# Shaping a minibinder against an SGNH hydrolase-type esterase domain

The target was an SGNH hydrolase-type esterase domain-containing protein from Lentisphaerota.

Target sequence: MSPRSCIPCPKIENDAYDWYKRHETRCELTKKNSYDIVFIGDSITHFWADEDGVTHGVEVWREYYGRRRVLNLGFGFDRTQNVLWRLEHGELDGQCPKLVVLNIGTNQFSATPNYPCDTSADAAEGIKAVIARLRAMFPETELIVMAVLPRGTKEMEYREKISETNAIVREYAKTLPHTEYLDLSARFTYPDGSLKRELYRDCLTHLTPAGYRIWAEALEPRIRHILKED

Starting minibinder, 83 residues: SEKIRELKEEIVVVLAEDGGFTDEQVDPILDRGLSEEELEELKDALKEVRDEFKASGNTDIKELNKAFKEVVAKMLGDESIMQ

A model of the two together, with the target as the first chain:
Amino acid sequence: MSPRSCIPCPKIENDAYDWYKRHETRCELTKKNSYDIVFIGDSITHFWADEDGVTHGVEVWREYYGRRRVLNLGFGFDRTQNVLWRLEHGELDGQCPKLVVLNIGTNQFSATPNYPCDTSADAAEGIKAVIARLRAMFPETELIVMAVLPRGTKEMEYREKISETNAIVREYAKTLPHTEYLDLSARFTYPDGSLKRELYRDCLTHLTPAGYRIWAEALEPRIRHILKED
Amino acid sequence: SEKIRELKEEIVVVLAEDGGFTDEQVDPILDRGLSEEELEELKDALKEVRDEFKASGNTDIKELNKAFKEVVAKMLGDESIMQ
Repeated sequence: MSPRSCIPCPKIENDAYDWYKRHETRCELTKKNSYDIVFIGDSITHFWADEDGVTHGVEVWREYYGRRRVLNLGFGFDRTQNVLWRLEHGELDGQCPKLVVLNIGTNQFSATPNYPCDTSADAAEGIKAVIARLRAMFPETELIVMAVLPRGTKEMEYREKISETNAIVREYAKTLPHTEYLDLSARFTYPDGSLKRELYRDCLTHLTPAGYRIWAEALEPRIRHILKED
Repeated sequence: SEKIRELKEEIVVVLAEDGGFTDEQVDPILDRGLSEEELEELKDALKEVRDEFKASGNTDIKELNKAFKEVVAKMLGDESIMQ
């Protein structure tokens, strides 16, 4: 029986934004435009640059991506199964991007009234399913798979589950063509494992502009190469 | 301050681990600009509700989540949290 993380699923949470309308709007954008770079993810990607609500990194987004053809497919609260559903329902139909940046999985560990926490293995299966779907859709597109960032206090169970999931996904990514694994965890923590609080908002999951700058800087050399701007 | 930061971290743990709040629900609570005294009151109220819930033998996260939302809404005067 496939884990729920691998079964395409529409909206799960009671979002502060209209999840279905955001999906429909994004499908309209991909019908009318061609994008070179697509970011796929959850709230961490969504809040980098959200035209409809709270944004924590828009100055960084504009600085690095404002003059490029870049699409933000971050959806707050999304889990791997939500991304699978969106990909099945046209969000990237007709596109042939040069690069996809994937950052998904942290919400597999967020137990809510609507979703029990996934095991590390099931979270990894969900991320692998998204990667496999993207590889099938875009055989020539470069894919950067981001390690799930550390979150929460050291006492919370997120760290061990994230580390275990990341190890599985990292090894899987190595087996695939056109696929890179990028782990920024060491840039977001001190040696004792505590979060660099200037990079995180007080919820200990979402990023500040400084956190997004680290991410954008890490991507920039690879983006320039892929887009032939160097 | 360091004390405010510590109180916010305790609140994150209680809301997320015990109450099943998403980070998108937690962010606006912590961004409200609550004083150290208000944060301590919120922390204590949440822990009291949690402890009473556990003492009653109730394990339904949906009920605890709802109870936490009522505490937050009352203390912040913001019914939108009840969504």

The site consists largely of target loops. It offers positive charge at R151, R197 and R201, negative charge at D202, and nonpolar surface at F47, F77, P113, M156 and C203. The starting binder met it with helices 1, 2 and 4 and the loop before helix 2.

All structures and binding effects described here were computed, not measured. Each step mutated the template, meaning the best design so far, and was compared with it.

## 1. I61V + N65I

Both mutations lay in binder helix 4, where I61 grazed the target's A111 and P113, and N65 rested against P113. The modelled interface deteriorated sharply.

No reliable binding pose emerged. A shorter side chain at 61 or the loss of the polar amide at 65 could have been responsible.

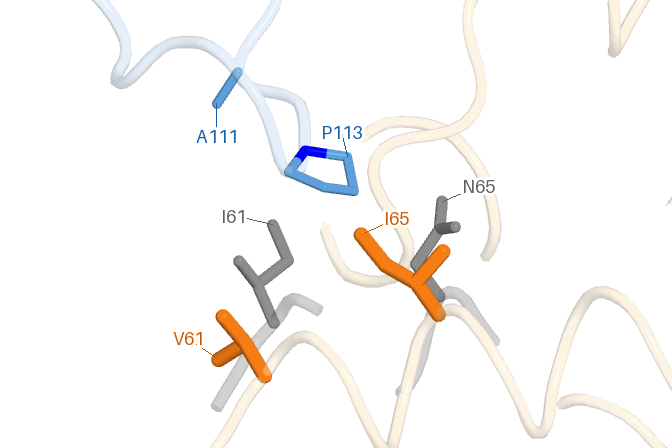
I61V + N65I laid onto the template's pose near A111 and P113, with old side chains in gray, new ones in orange and target residues in blue. The close-ups each come from a single predicted structure, whose polar contacts are dashed; a bond that most other predictions lack is treated as absent in the text.

## 2. A16G + D23N

A16, in binder helix 1, lightly touched the target's A111, M156 and Y158. D23, in helix 2, formed a salt bridge with target R151, hydrogen-bonded to T205 and lay against T205 and H206. The predicted effect was strongly negative.

The variant could not be placed with confidence. Asparagine lacks the charge for a salt bridge, and glycine tends to loosen a helix, so either change could have contributed.

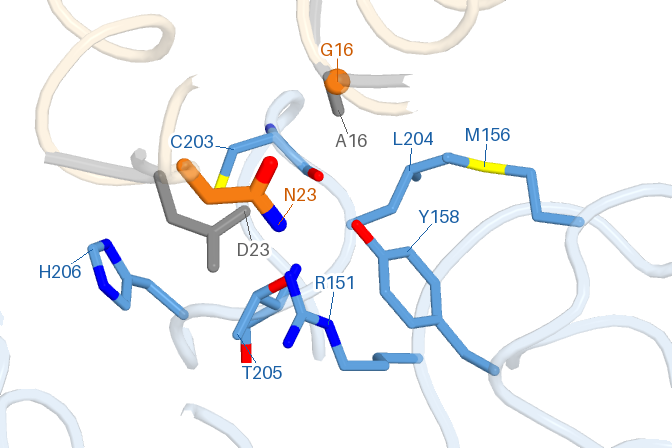
A16G + D23N laid onto the template's pose, with target residues including R151, M156, Y158, T205 and H206.

## 3. I61L

This mutation rearranged the branching of binder I61, which only skimmed the target's A111 and P113. The modelled interface improved, and the variant became the template.

L61 packed against target T112. Leucine branches farther from the backbone than isoleucine, which probably let it meet this loop more fully. It also suits a helix well.

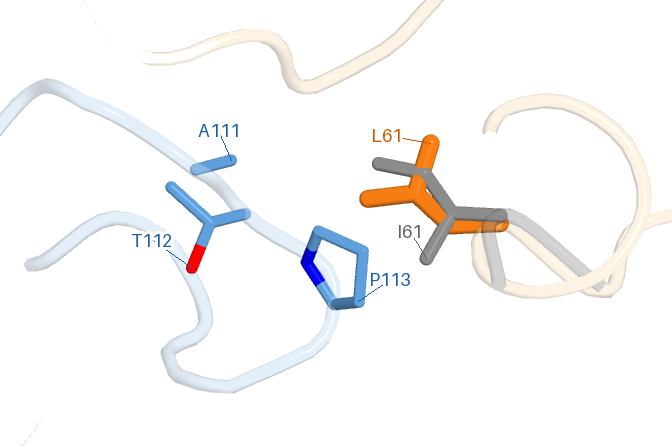
I61L beside the target's A111, T112 and P113.

## 4. L30Y

L30, in binder helix 2, lay against the target's D202. With tyrosine there, the predicted effect was large and negative.

Y30 still touched D202. Elsewhere, binder E17 lost a hydrogen bond that it made in the template to the backbone of target E157, and binder D31 no longer sat close to the like-charged D202. These shifts suggest that the larger ring disturbed how the binder was seated.

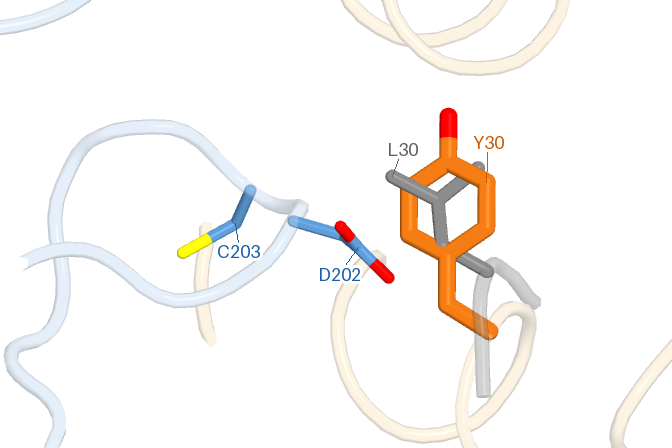
L30Y next to the target's D202 and C203.

## 5. L30W

Tryptophan next replaced the same binder leucine beside target D202. The modelled interface deteriorated severely.

No dependable pose was found. Together with the tyrosine result, this suggests that position 30 accommodates large aromatic rings poorly.

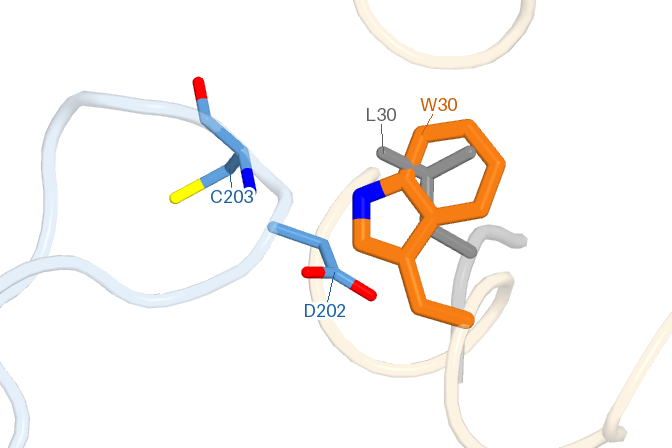
L30W with the target's D202 and C203.

## 6. D23Q + L30N

In binder helix 2, D23 engaged the target's R151, T205 and H206, while L30 touched D202. The pair had a strongly negative predicted effect.

The binding pose became uncertain. Glutamine, like asparagine, removed the charge at 23, and N30 gave up a nonpolar side chain that favors helices. Their separate costs remained unknown.

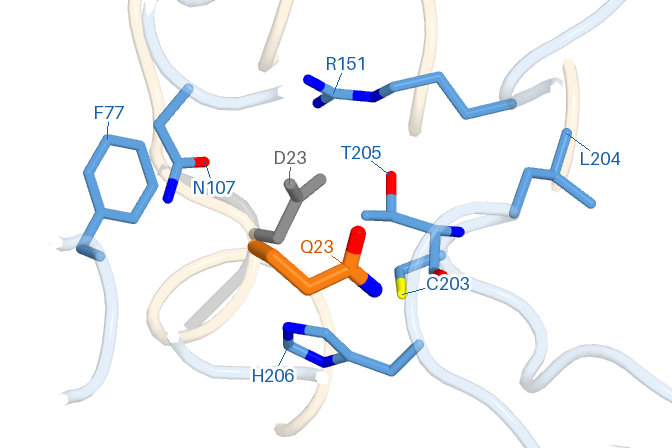
D23Q laid onto the template's pose, among target residues including R151, T205 and H206.

## 7. A16G + T22V

Binder A16 brushed the target's A111, M156 and Y158, and T22, in the loop before helix 2, leaned on target F77. A marked deterioration of the modelled interface followed.

Again there was no trustworthy pose. Valine resembles threonine in shape but lacks the hydroxyl that often caps the start of a helix. A16G was also present in step 2, making it a common suspect, though it was never tested alone.

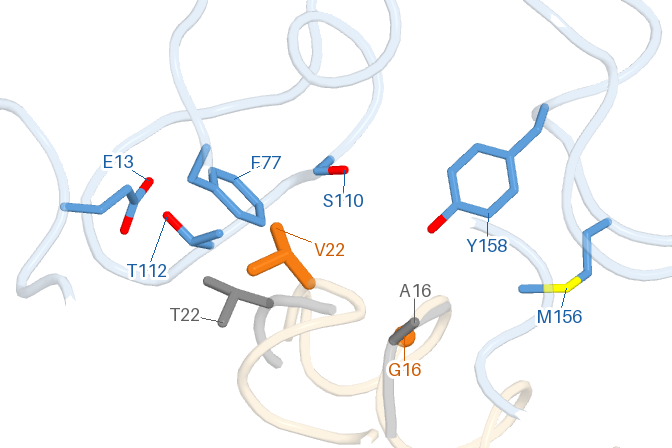
A16G + T22V laid onto the template's pose, with target residues including F77, M156 and Y158.

## 8. D27N

D27, in binder helix 2, touched the target's C203 and H206 and hydrogen-bonded to the histidine. Swapping its carboxylate for an amide had a large negative predicted effect.

The variant had no well-defined pose. Since the two side chains are almost the same size, the negative charge or the pair of hydrogen-bond acceptors was probably what mattered.

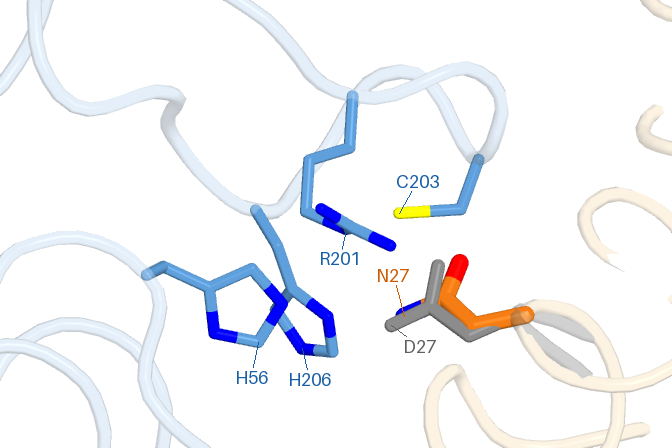
D27N laid onto the template's pose near the target's H56, R201, C203 and H206.

## 9. K8L + N65Q

K8, in binder helix 1, lay against target D202 and formed a salt bridge with it. N65, in helix 4, touched target P113. The modelled interface deteriorated greatly.

No convincing pose remained. Leucine cannot pair with the charge of D202, but the longer amide at 65 may also have fitted poorly.

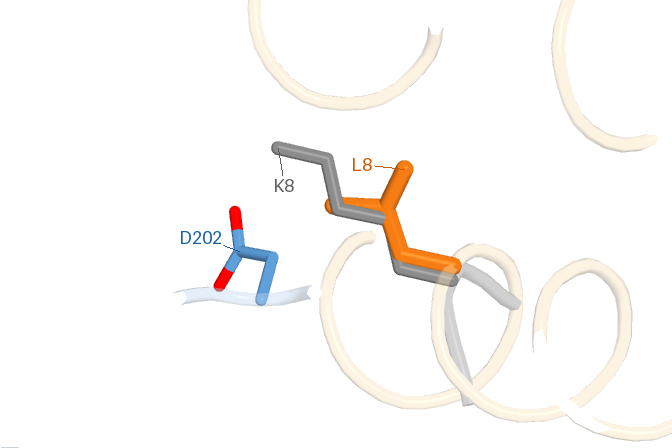
K8L laid onto the template's pose beside the target's D202.

## 10. N65L

Here binder N65, resting on target P113, was changed alone. The predicted effect was heavily negative.

The pose was unreliable, although leucine might seem a natural partner for proline. Isoleucine and glutamine had also appeared here in variants that fared badly, so the short amide may be specifically preferred. Its one contact does not explain why.

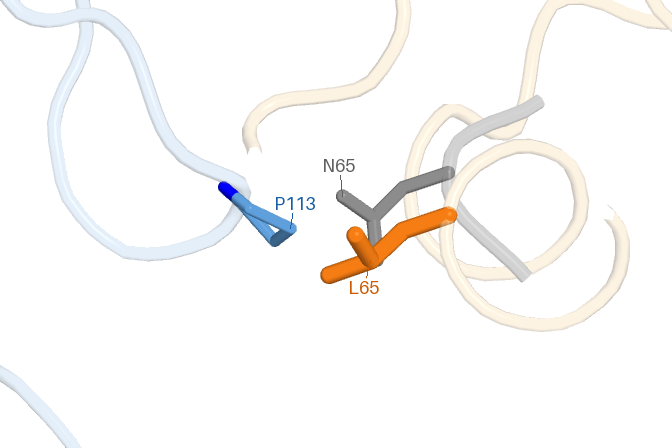
N65L beside the target's P113.

## 11. R5K

R5, in binder helix 1, lay against the target's R197, placing two positive charges close together. Lysine left the modelled interface essentially unchanged, and the template was kept.

K5 only grazed R197. The lost packing may have offset any relief from repulsion, or neither mattered much.

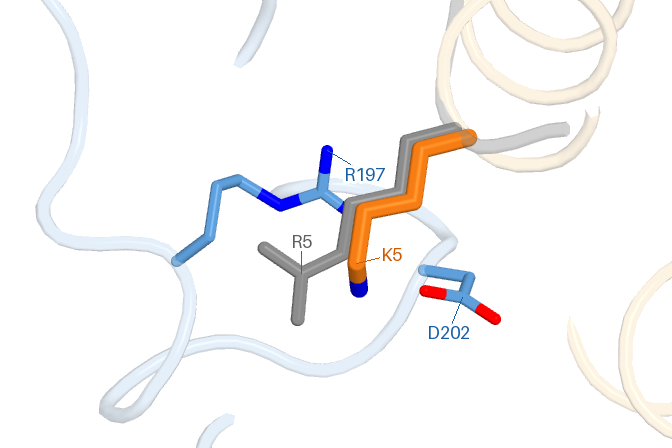
R5K near the target's R197 and D202.

## 12. D27E

This mutation lengthened binder D27, which touched target C203 and hydrogen-bonded to H206, by one methylene group. The predicted effect was positive, and E27 joined L61 in the template.

E27 kept those contacts, added a hydrogen bond to target H56, and reached target R201 for both packing and a salt bridge. Read alongside D27N, this suggests that the site favors a carboxylate, particularly one that extends to all three partners.

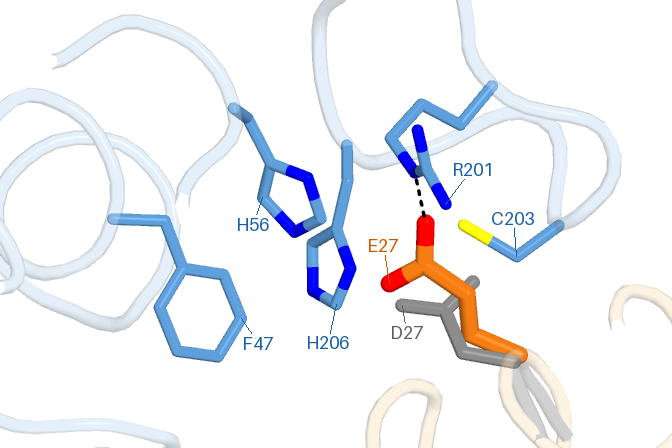
D27E among the target's F47, H56, R201, C203 and H206.

## 13. D31W

D31, in binder helix 2, formed a salt bridge with target R201 while sitting near the like-charged D202. With tryptophan in its place, the modelled interface deteriorated steeply.

The binder could not be positioned reliably. Losing the salt bridge and adding bulk presumably outweighed any relief from repulsion by D202.

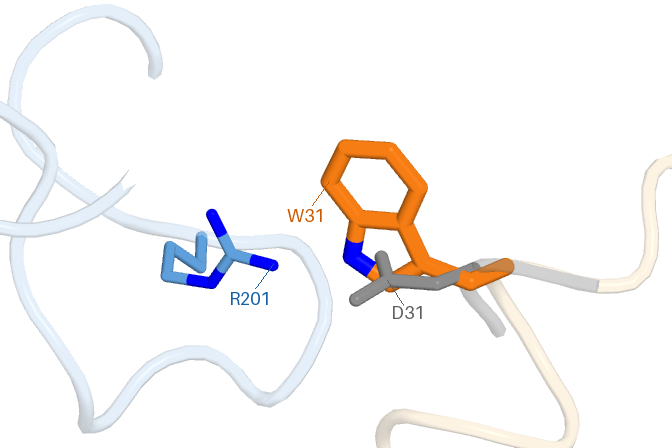
D31W beside the target's R201.

## 14. E9D + D18H

Both positions lay in binder helix 1. In the template, E9 formed a salt bridge with target R197, and D18 had no persistent target contact. The modelled interface improved, and both mutations were carried forward.

D9 kept the salt bridge and packed against target T153, as E9 had in the starting design. H18 made no lasting contact. The shorter acid may have fitted more snugly, but an indirect effect of H18 cannot be excluded.

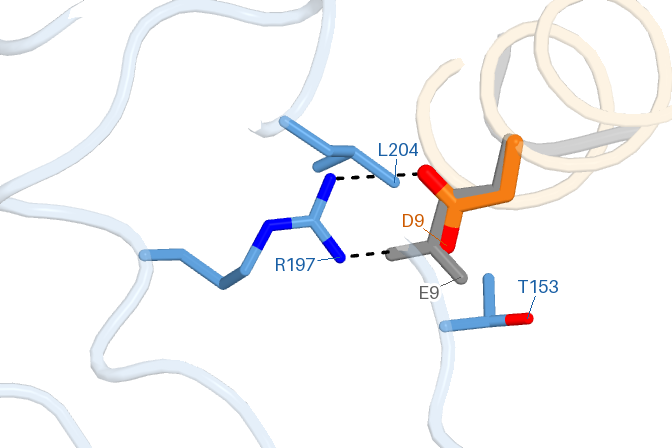
E9D with the target's T153, R197 and L204.

## 15. A16E + E17H

In binder helix 1, A16 just reached target Y158. E17 rested on target M156 and hydrogen-bonded to the backbone of E157, despite their like charges. The predicted effect was strongly negative.

The binder shifted its pose. E16 now formed a salt bridge with target R201 near the like-charged D202, H17 lay against target F47 and H206, and binder L61 lost the packing it had by then made on target A111. The new contacts apparently did not make up for leaving the original arrangement, and either mutation could have caused the move.

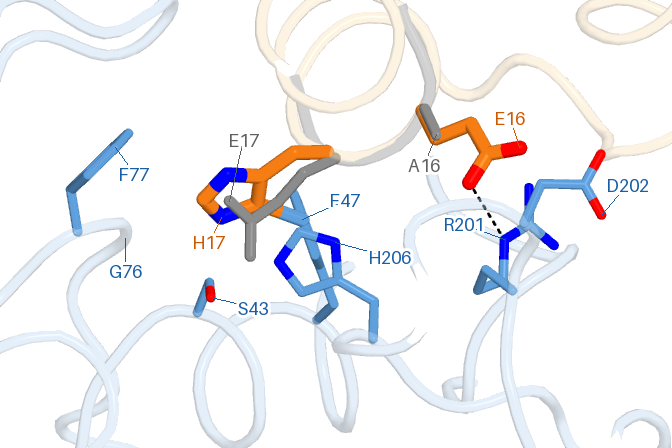
A16E + E17H with the old binder laid onto the new pose, near target residues including F47, R201, D202 and H206.

## 16. R5K

The lysine substitution was repeated on the updated template, where binder R5 still lay against target R197. The predicted effect was neutral, and arginine stayed.

This time K5 had no persistent target contact, suggesting that the contact at this position contributed little overall.

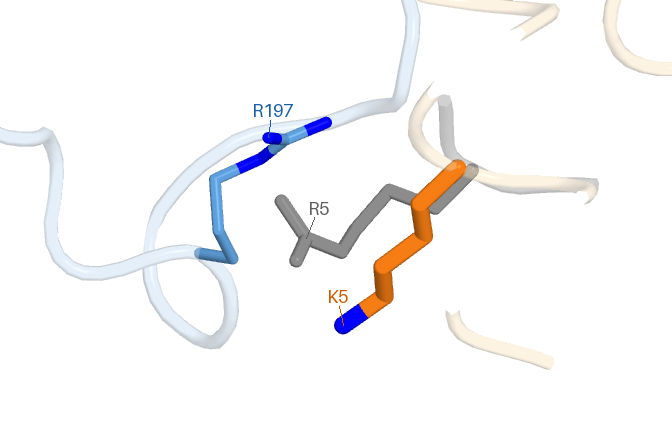
R5K with the target's R197.

## 17. K62T

K62, in binder helix 4, lay against target P113. The modelled interface held about level with threonine, and the template was retained.

T62 only skimmed P113, so close packing from this position appeared dispensable.

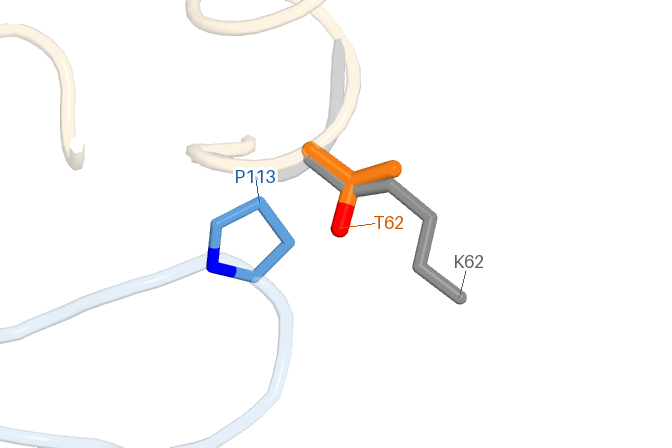
K62T beside the target's P113.

## The resulting design

The best design came from step 14 and carried E9D + D18H + D27E + I61L. Its modelled interface was greatly improved over the start and was predicted with confidence.

Its sequence: SEKIRELKDEIVVVLAEHGGFTDEQVEPILDRGLSEEELEELKDALKEVRDEFKASGNTDLKELNKAFKEVVAKMLGDESIMQ

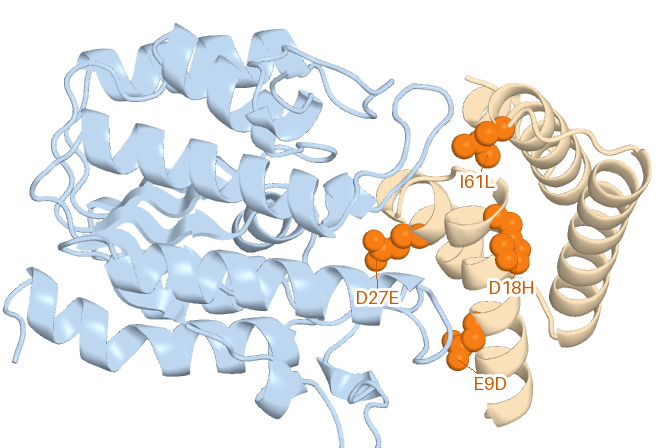
The whole final complex, with the target in pale blue, the binder in pale orange and the side chains that differ from the start as orange spheres.

## What this target wants from a binder

The predictions favor an acidic face on binder helix 2. The clearest case is glutamate at 27, reaching the target's H56, R201 and H206. Aspartate at 31 also pairs with R201, and aspartate at 23 with R151, although 23 was only changed alongside other positions. Binder E24, never varied, rests on the target's F47, F77 and H206.

On binder helix 1, the favored design pairs K8 with target D202 and D9 with target R197, while V12, V13 and E17 cover target M156. These roles rest on modelled contacts and combined mutations. On helix 4, the predictions favor leucine at 61 against target A111 and T112, and asparagine at 65 against P113. Binder positions 5 and 62 tolerated the substitutions tried.

The predictions argue against large aromatics at binder positions 30 and 31, a neutral amide at 27 and leucine at 65. With less certainty, they also discourage removing the charge at 8 or 23 and replacing A16, T22 or E17. Overall, they favor small adjustments of reach and branching that preserve the charge pairs across the interface.